# Designing a minibinder against an IS200/IS605 family transposase

A tyrosine in one of the target's loops offers a binder an aromatic ring, a hydroxyl and an accessible backbone. The target is an IS200/IS605 family transposase from Bacteroidota, possibly a single domain of it, and the binder is a 70-residue miniprotein. All structures and outcomes here are computed predictions, with no laboratory measurement behind them.

Target sequence: MANTYTQMYVHILFAVSKKECLIKAEWKEEMQRYMAGIIRNKGHRLVAIKAMPDHVHLLINFHTTQSISDLVKDIKGSTSKWINEQGFIQSRFSWQSGYGAFSCDASKPEKEIKYIETQEEYHRDKTVREEYIEILKREAVAYDEAYLFEDVV

Starting binder: MSLILEPAEAAERAVTPEEIERARRITAAAREEFERNRGRYSEDQRGQYEFAFNAYEELAEEKEERLRRQ

The two are predicted to dock like this:
Amino acid sequence: MANTYTQMYVHILFAVSKKECLIKAEWKEEMQRYMAGIIRNKGHRLVAIKAMPDHVHLLINFHTTQSISDLVKDIKGSTSKWINEQGFIQSRFSWQSGYGAFSCDASKPEKEIKYIETQEEYHRDKTVREEYIEILKREAVAYDEAYLFEDVV
Amino acid sequence: MSLILEPAEAAERAVTPEEIERARRITAAAREEFERNRGRYSEDQRGQYEFAFNAYEELAEEKEERLRRQ
Repeated sequence: MANTYTQMYVHILFAVSKKECLIKAEWKEEMQRYMAGIIRNKGHRLVAIKAMPDHVHLLINFHTTQSISDLVKDIKGSTSKWINEQGFIQSRFSWQSGYGAFSCDASKPEKEIKYIETQEEYHRDKTVREEYIEILKREAVAYDEAYLFEDVV
Repeated sequence: MSLILEPAEAAERAVTPEEIERARRITAAAREEFERNRGRYSEDQRGQYEFAFNAYEELAEEKEERLRRQ
């Protein structure tokens, strides 16, 4: 079964549901390893990961046999269950509903990797909400331009 | 009209109380239209719309809170 021939890189972003669910430095690395295990067991390749206190960035080299929504559900569901079983926080941990998912140029993932690796610097003066709005505007403009060219051609 | 682009621009640009309230109304209208047509969207689209609307609403709330503290 050969489905590794697709060069689809997907940048995935999702956030904790509330301030009581912040990801603490004390268990952040263990959670990242747990997520990496889920992704590997599903047959995908994790290219980059960064957990911030209130959100997570993943860059994944994706196989076409599983939908993005199914993989995100697996990651969020298994990880939240694991976090709660470990007792890392006093309240019940949950992720905010929804997620961002954006395609990445498979020939040049280095820019996206660097962006993910330098999240602390990026967020010195920007919230995750501002970050996501910037990404959405960029992606929405690109989508409109593609449709416009398609209509003309 | 884009359910994503117009609310994003409104939320980002809002500075005054009136602009923040307008941004909230634009987001609410977009969310209502999304919910009316929910069955037409894939699970991937639903996940992304939900995240976007949450982000716009939270940014508006944050901006309102900052104004109240001044």

That tyrosine is target Y99, which makes a backbone hydrogen bond with binder G47. The binder's third helix runs from there toward target R129, while its N-terminus and first helix lie near target L136, K137 and A140. Every mutation is in the binder, and each trial is compared with the current lead, initially the starting design.

## Trial 1: F51W and A55L

With F51W and A55L together, predicted affinity falls sharply. In the third helix, F51 nestles among target L13, F14, A15, G98, Y99 and Y132, while A55 only grazes R129, Y132 and I133. The variant cannot be placed reliably on the target. Both side chains grow, so crowding is plausible, but either could be responsible.

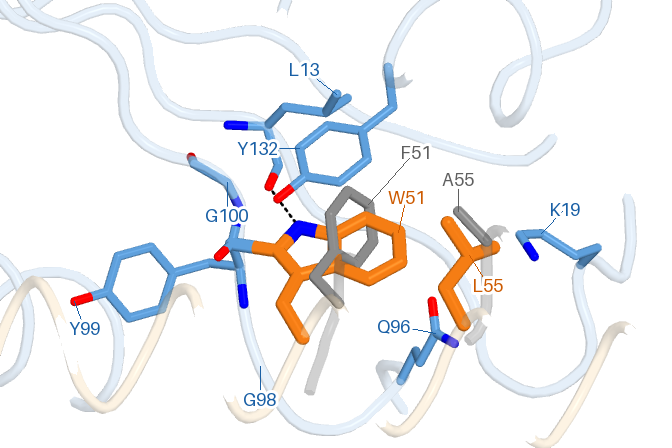
F51W and A55L near target L13, G98, Y99 and Y132, with old side chains in gray, new ones in orange and target residues in blue. Throughout, dashed lines are the polar contacts of just the one model drawn; some don't hold up in repeat predictions, and the text doesn't count them.

## Trial 2: E12S

E12S, in the first helix, makes a better predicted binder. The glutamate forms a salt bridge with target K137 but also lies near the negative E134. Serine hydrogen-bonds to K137 without the charge, which probably relieves repulsion. Elsewhere, binder Q48 gains a hydrogen bond to the target F149 backbone, and binder E61 a salt bridge with target K19. E12S is carried forward.

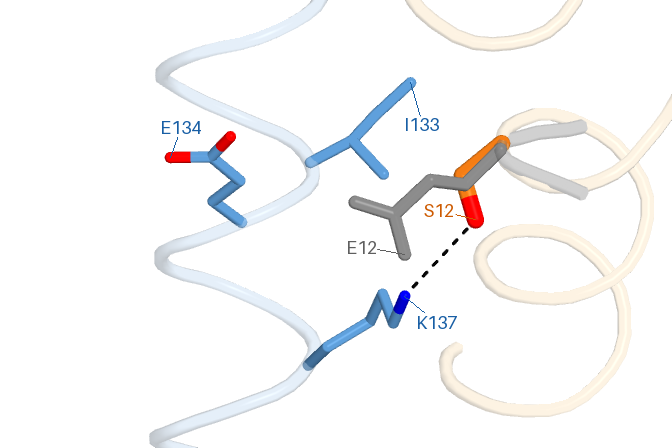
E12S beside target I133, E134 and K137.

## Trial 3: A52S

The A52S variant scores below the current lead. In the third helix, the alanine rests against target Y132. With serine, the binder adopts a different pose, in which S52 touches target R33 and hydrogen-bonds to its backbone. A hydroxyl may be a poor match for the original nonpolar contact.

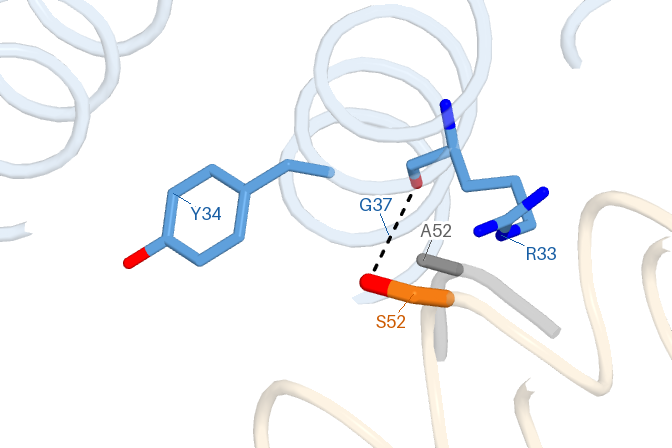
A52S with target R33, Y34 and G37, the old binder laid onto the new pose.

## Trial 4: Q48F

Under Q48F, the modelled interaction gets much weaker. From the third helix, Q48 lies against target Y99 and F149 and hydrogen-bonds to the F149 backbone. Phenylalanine might seem suited to these aromatic neighbors, but its side chain cannot form that bond, and no dependable pose emerges.

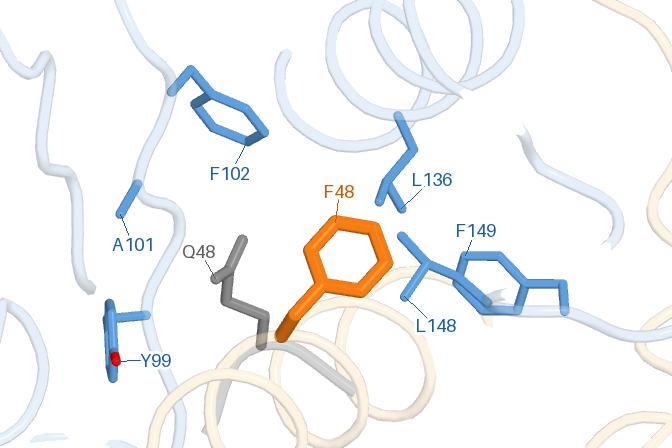
Q48F among target Y99, A101, L136 and F149.

## Trial 5: Q48L

Q48L also gives a far poorer predicted binder, again with uncertain placement. Leucine is smaller than phenylalanine, so a bulky ring cannot be the whole explanation. Both replacements remove the glutamine amide, suggesting that the target backbone here needs a polar partner. Q48 stays.

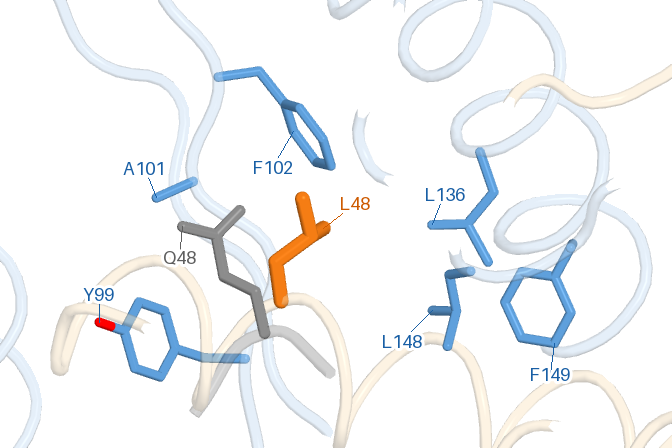
Q48L among target Y99, A101, L136 and F149.

## Trial 6: F51W and E61Q

Pairing F51W with E61Q lowers predicted affinity steeply. Tryptophan enlarges the ring in the pocket by target L13 and Y132, while glutamine removes the charge with which binder E61, farther along the helix, pairs with target K19. The model finds no trustworthy arrangement. F51W is shared with the first trial, which casts suspicion on it, though it is never tested alone.

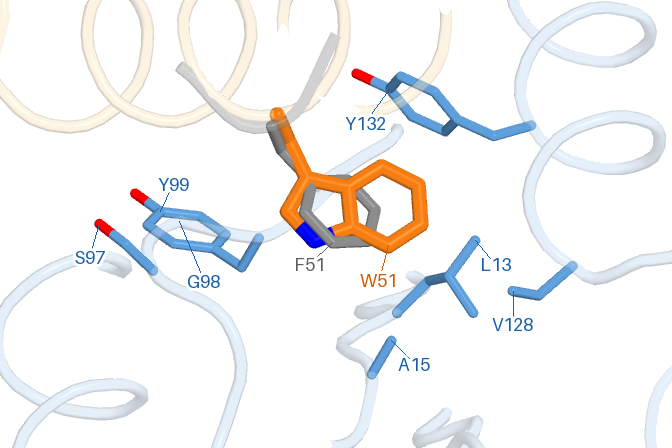
F51W amid target L13, A15, G98, Y99 and Y132.

## Trial 7: D44H and A55Q

With D44H and A55Q, both in the third helix, the modelled interaction gets stronger. D44 hydrogen-bonds to target S69, Y99 and the D151 backbone, but sits close to the negative charge of D151. Histidine removes that likely repulsion, keeps a hydrogen bond to Y99 and leans against I68 and Y99.

A55 touches only target Y132, whereas glutamine also reaches R129 and hydrogen-bonds to Q96. Binder N54 regains a hydrogen bond to the target S97 backbone as well. Either mutation could account for the gain, and both join the current lead.

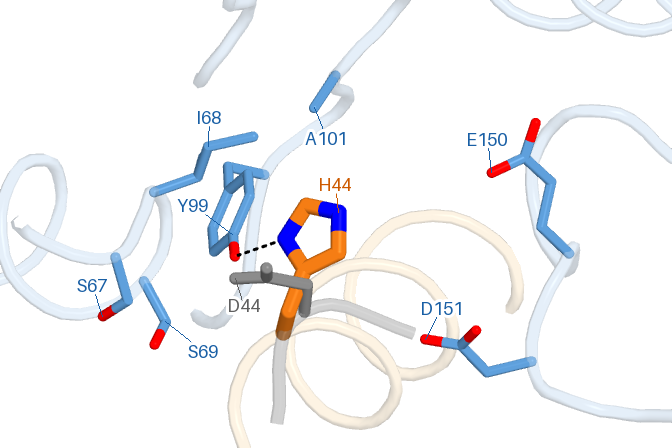
D44H near target I68, S69, Y99 and D151.

## Trial 8: L5I

L5I leaves predicted affinity about the same. Early in the first helix, the leucine contacts target A140, and isoleucine touches both A140 and L136. This patch apparently accepts either hydrophobic shape, and the added contact brings no clear benefit. The current lead keeps L5.

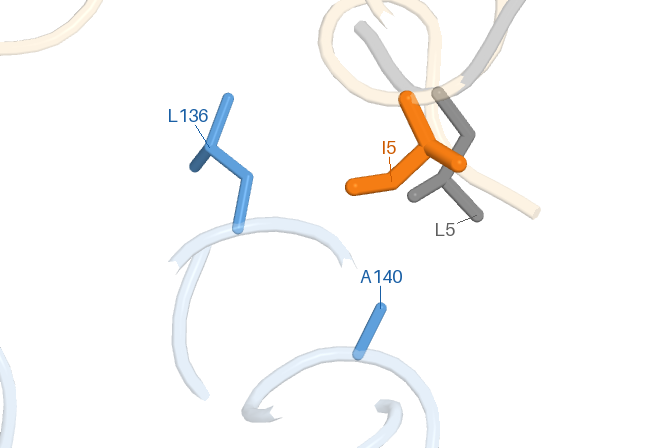
L5I against target L136 and A140.

## Trial 9: H44S and E50R

H44S combined with E50R yields a poorer predicted binder. Serine retains the hydrogen bond to target Y99 but loses the histidine's packing against I68 and Y99. In the same helix, E50 skims target S97 and G98, and arginine merely brushes S97. Binder N54 also loses its bond to the S97 backbone. The missing ring is a reasonable explanation, but the charge reversal may contribute.

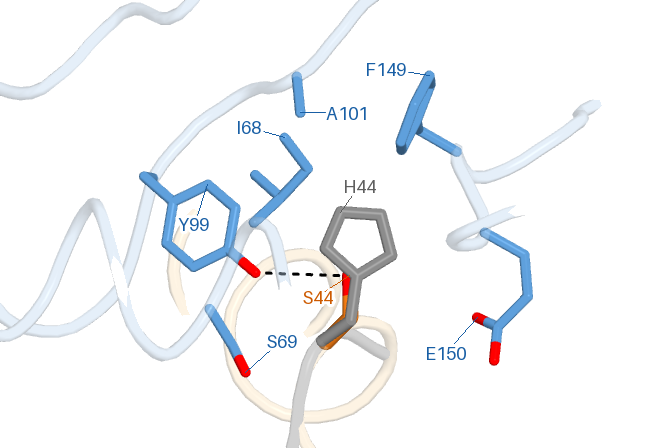
H44S near target I68, S69 and Y99.

## Trial 10: E50Y

On its own, E50Y weakens the modelled interaction. Tyrosine settles against target S97, which the glutamate scarcely reaches, while binder N54 loses its packing against target Q96. The ring may disturb its neighbors, but the contacts do not clearly explain the decline.

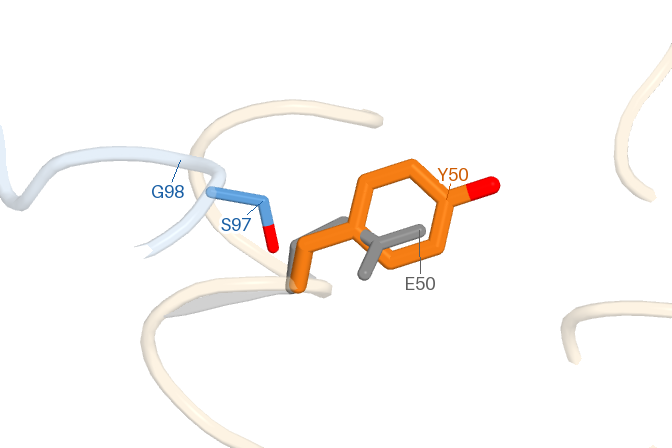
E50Y beside target S97 and G98.

## Trial 11: Y56F

Predicted affinity rises with Y56F. In the third helix of the current lead, the tyrosine contacts target I133, while phenylalanine reaches both I133 and L136. Removing the hydroxyl probably lets the ring sit more comfortably on this aliphatic surface. At the binder's N-terminus, S2 and the backbones of L3 and I4 also gain hydrogen bonds to target E145. Y56F is carried forward.

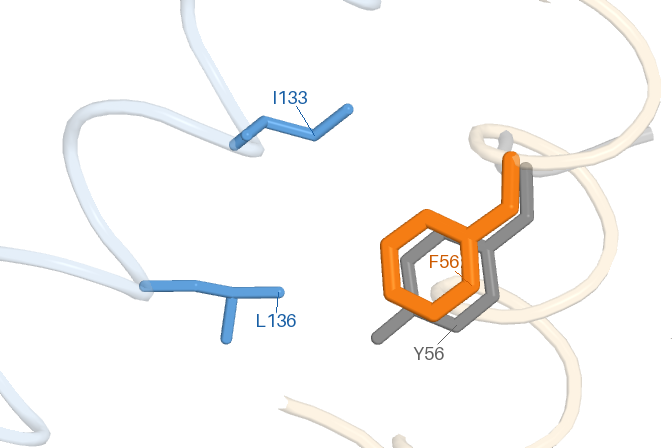
Y56F against target I133 and L136.

## Trial 12: L5E and E62W

The variant carrying L5E and E62W scores far below the current lead. L5 lies against target A140 and E145, with its backbone bonded to E145, whereas glutamate holds no lasting contact. Late in the third helix, tryptophan gives up the E62 salt bridge with target R129 and only grazes E130. The pose shifts, and binder S2 and L3 lose their bonds to E145. An acid near E145 and a lost ion pair could each be costly.

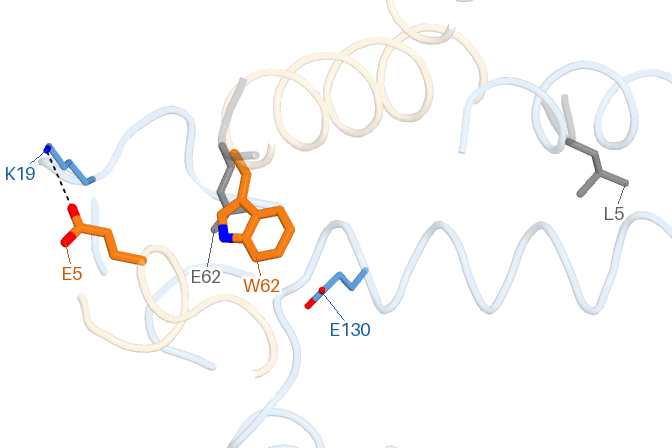
L5E and E62W with target K19 and E130, the old binder laid onto the new pose.

## Trial 13: I4V and E62M

I4V together with E62M makes a much poorer predicted binder. In the N-terminal loop, I4 fits against target L136 and F149, and valine has less reach. Methionine cannot replace the salt bridge from E62 to target R129. The binder's position becomes uncertain. Both trials that remove this charge fare badly, which hints at its value, although each includes another mutation.

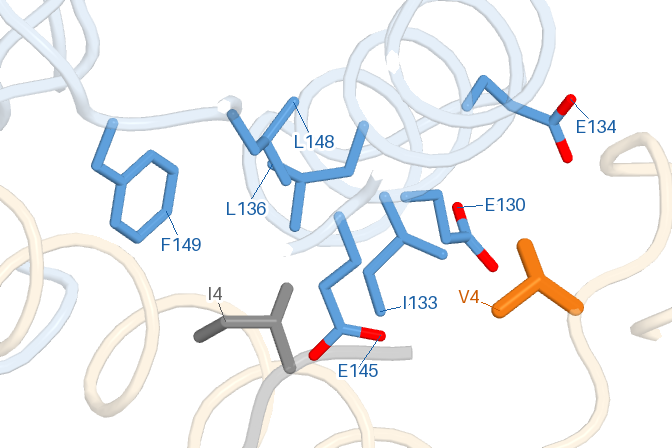
I4V near target L136, E145 and F149, the variant laid onto the earlier design's pose.

## Trial 14: A52P

A52P brings a large fall in predicted affinity. The alanine now touches target Y132 and F149, but proline retains only Y132, and binder S2, L3 and I4 lose their hydrogen bonds to target E145. Proline lacks a backbone NH and likely distorts the third helix. Taken with A52S, this suggests a need for a small, nonpolar, helix-friendly residue.

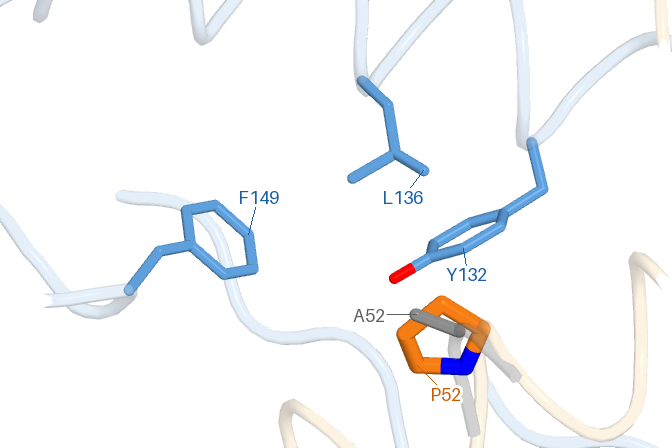
A52P beside target Y132, L136 and F149.

## Trial 15: F51I

The modelled interaction gets weaker with F51I. Isoleucine still touches target G98, Y99 and Y132, but no longer reaches L13, F14, A15 or G100. Binder H44 also loses its hold on Y99. Isoleucine seems to underfill a pocket that tryptophan may overfill, leaving phenylalanine the best fit among those tried.

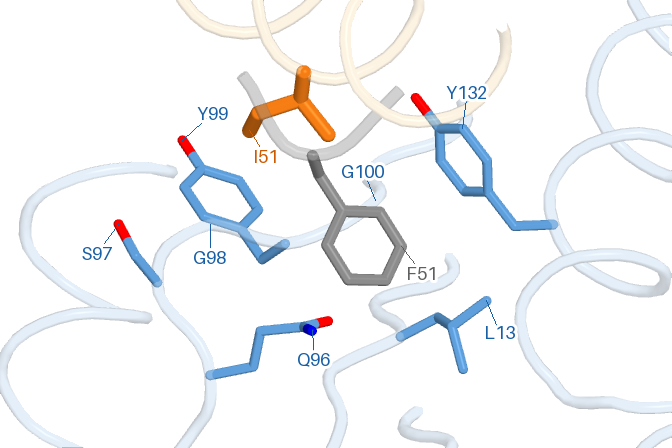
F51I among target L13, G98, Y99, G100 and Y132.

## Trial 16: A8T

A8T scores far below the current lead. In the first helix, the alanine hardly reaches target I133, and threonine has no consistent target partner. Yet the pose shifts, and binder S2 and L5 lose their hydrogen bonds to target E145. Direct contacts at position 8 explain little; a β-branched side chain may unsettle the helix and the N-terminus before it.

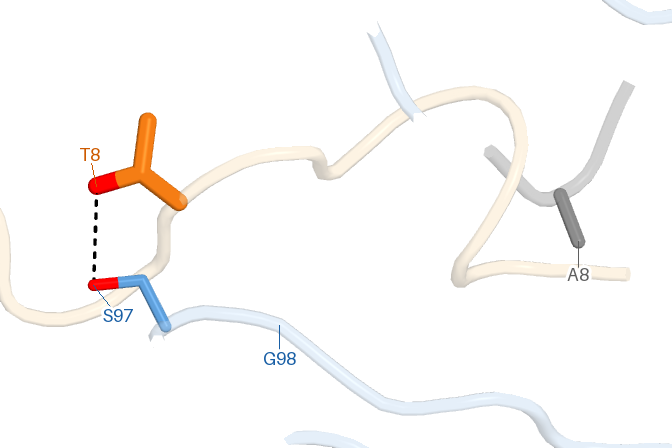
A8T with target S97 and G98, the old binder laid onto the new pose.

## The final design

The best design overall comes from trial 11 and carries E12S, D44H, A55Q and Y56F. It is a far better predicted binder than the starting design, and its interface is modelled with confidence.

Final binder: MSLILEPAEAASRAVTPEEIERARRITAAAREEFERNRGRYSEHQRGQYEFAFNQFEELAEEKEERLRRQ

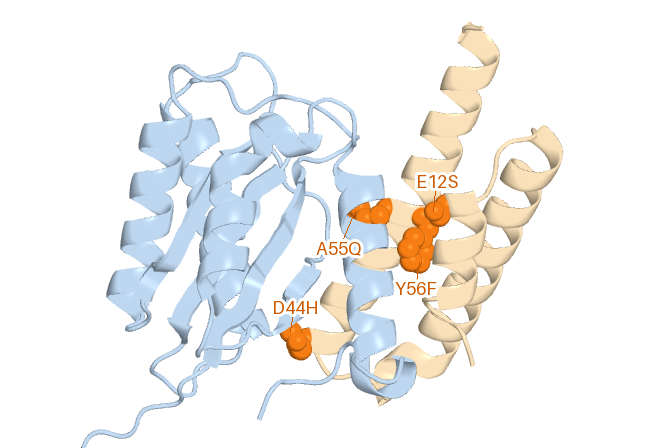
The whole final complex, with the target in pale blue, the binder in pale orange and side chains that differ from the start as orange spheres.

## What this target wants from a binder

The predictions favor an interface carried by the binder's third helix. Phenylalanine suits position 51, in the pocket by target L13, Y99 and Y132, and position 56, against I133 and L136. Position 48 favors a glutamine that can bond to the target backbone, and position 52 an alanine. Histidine at 44 and glutamine at 55 are favored as a pair.

Around this core, the models retain binder E58 and E62 opposite target R129, and E61 opposite K19, although their individual contributions are untested. At the other edge, they favor a neutral serine at 12 beside target K137, leucine or isoleucine at 5, and an N-terminal backbone bonded to target E145.

The predictions argue against hydrophobic replacements at 48, serine or proline at 52, threonine at 8, tyrosine at 50 and isoleucine at 51. With less certainty, they also discourage tryptophan at 51, loss of the charge at 62, and acidic side chains close to the target's own E134, E145 and D151.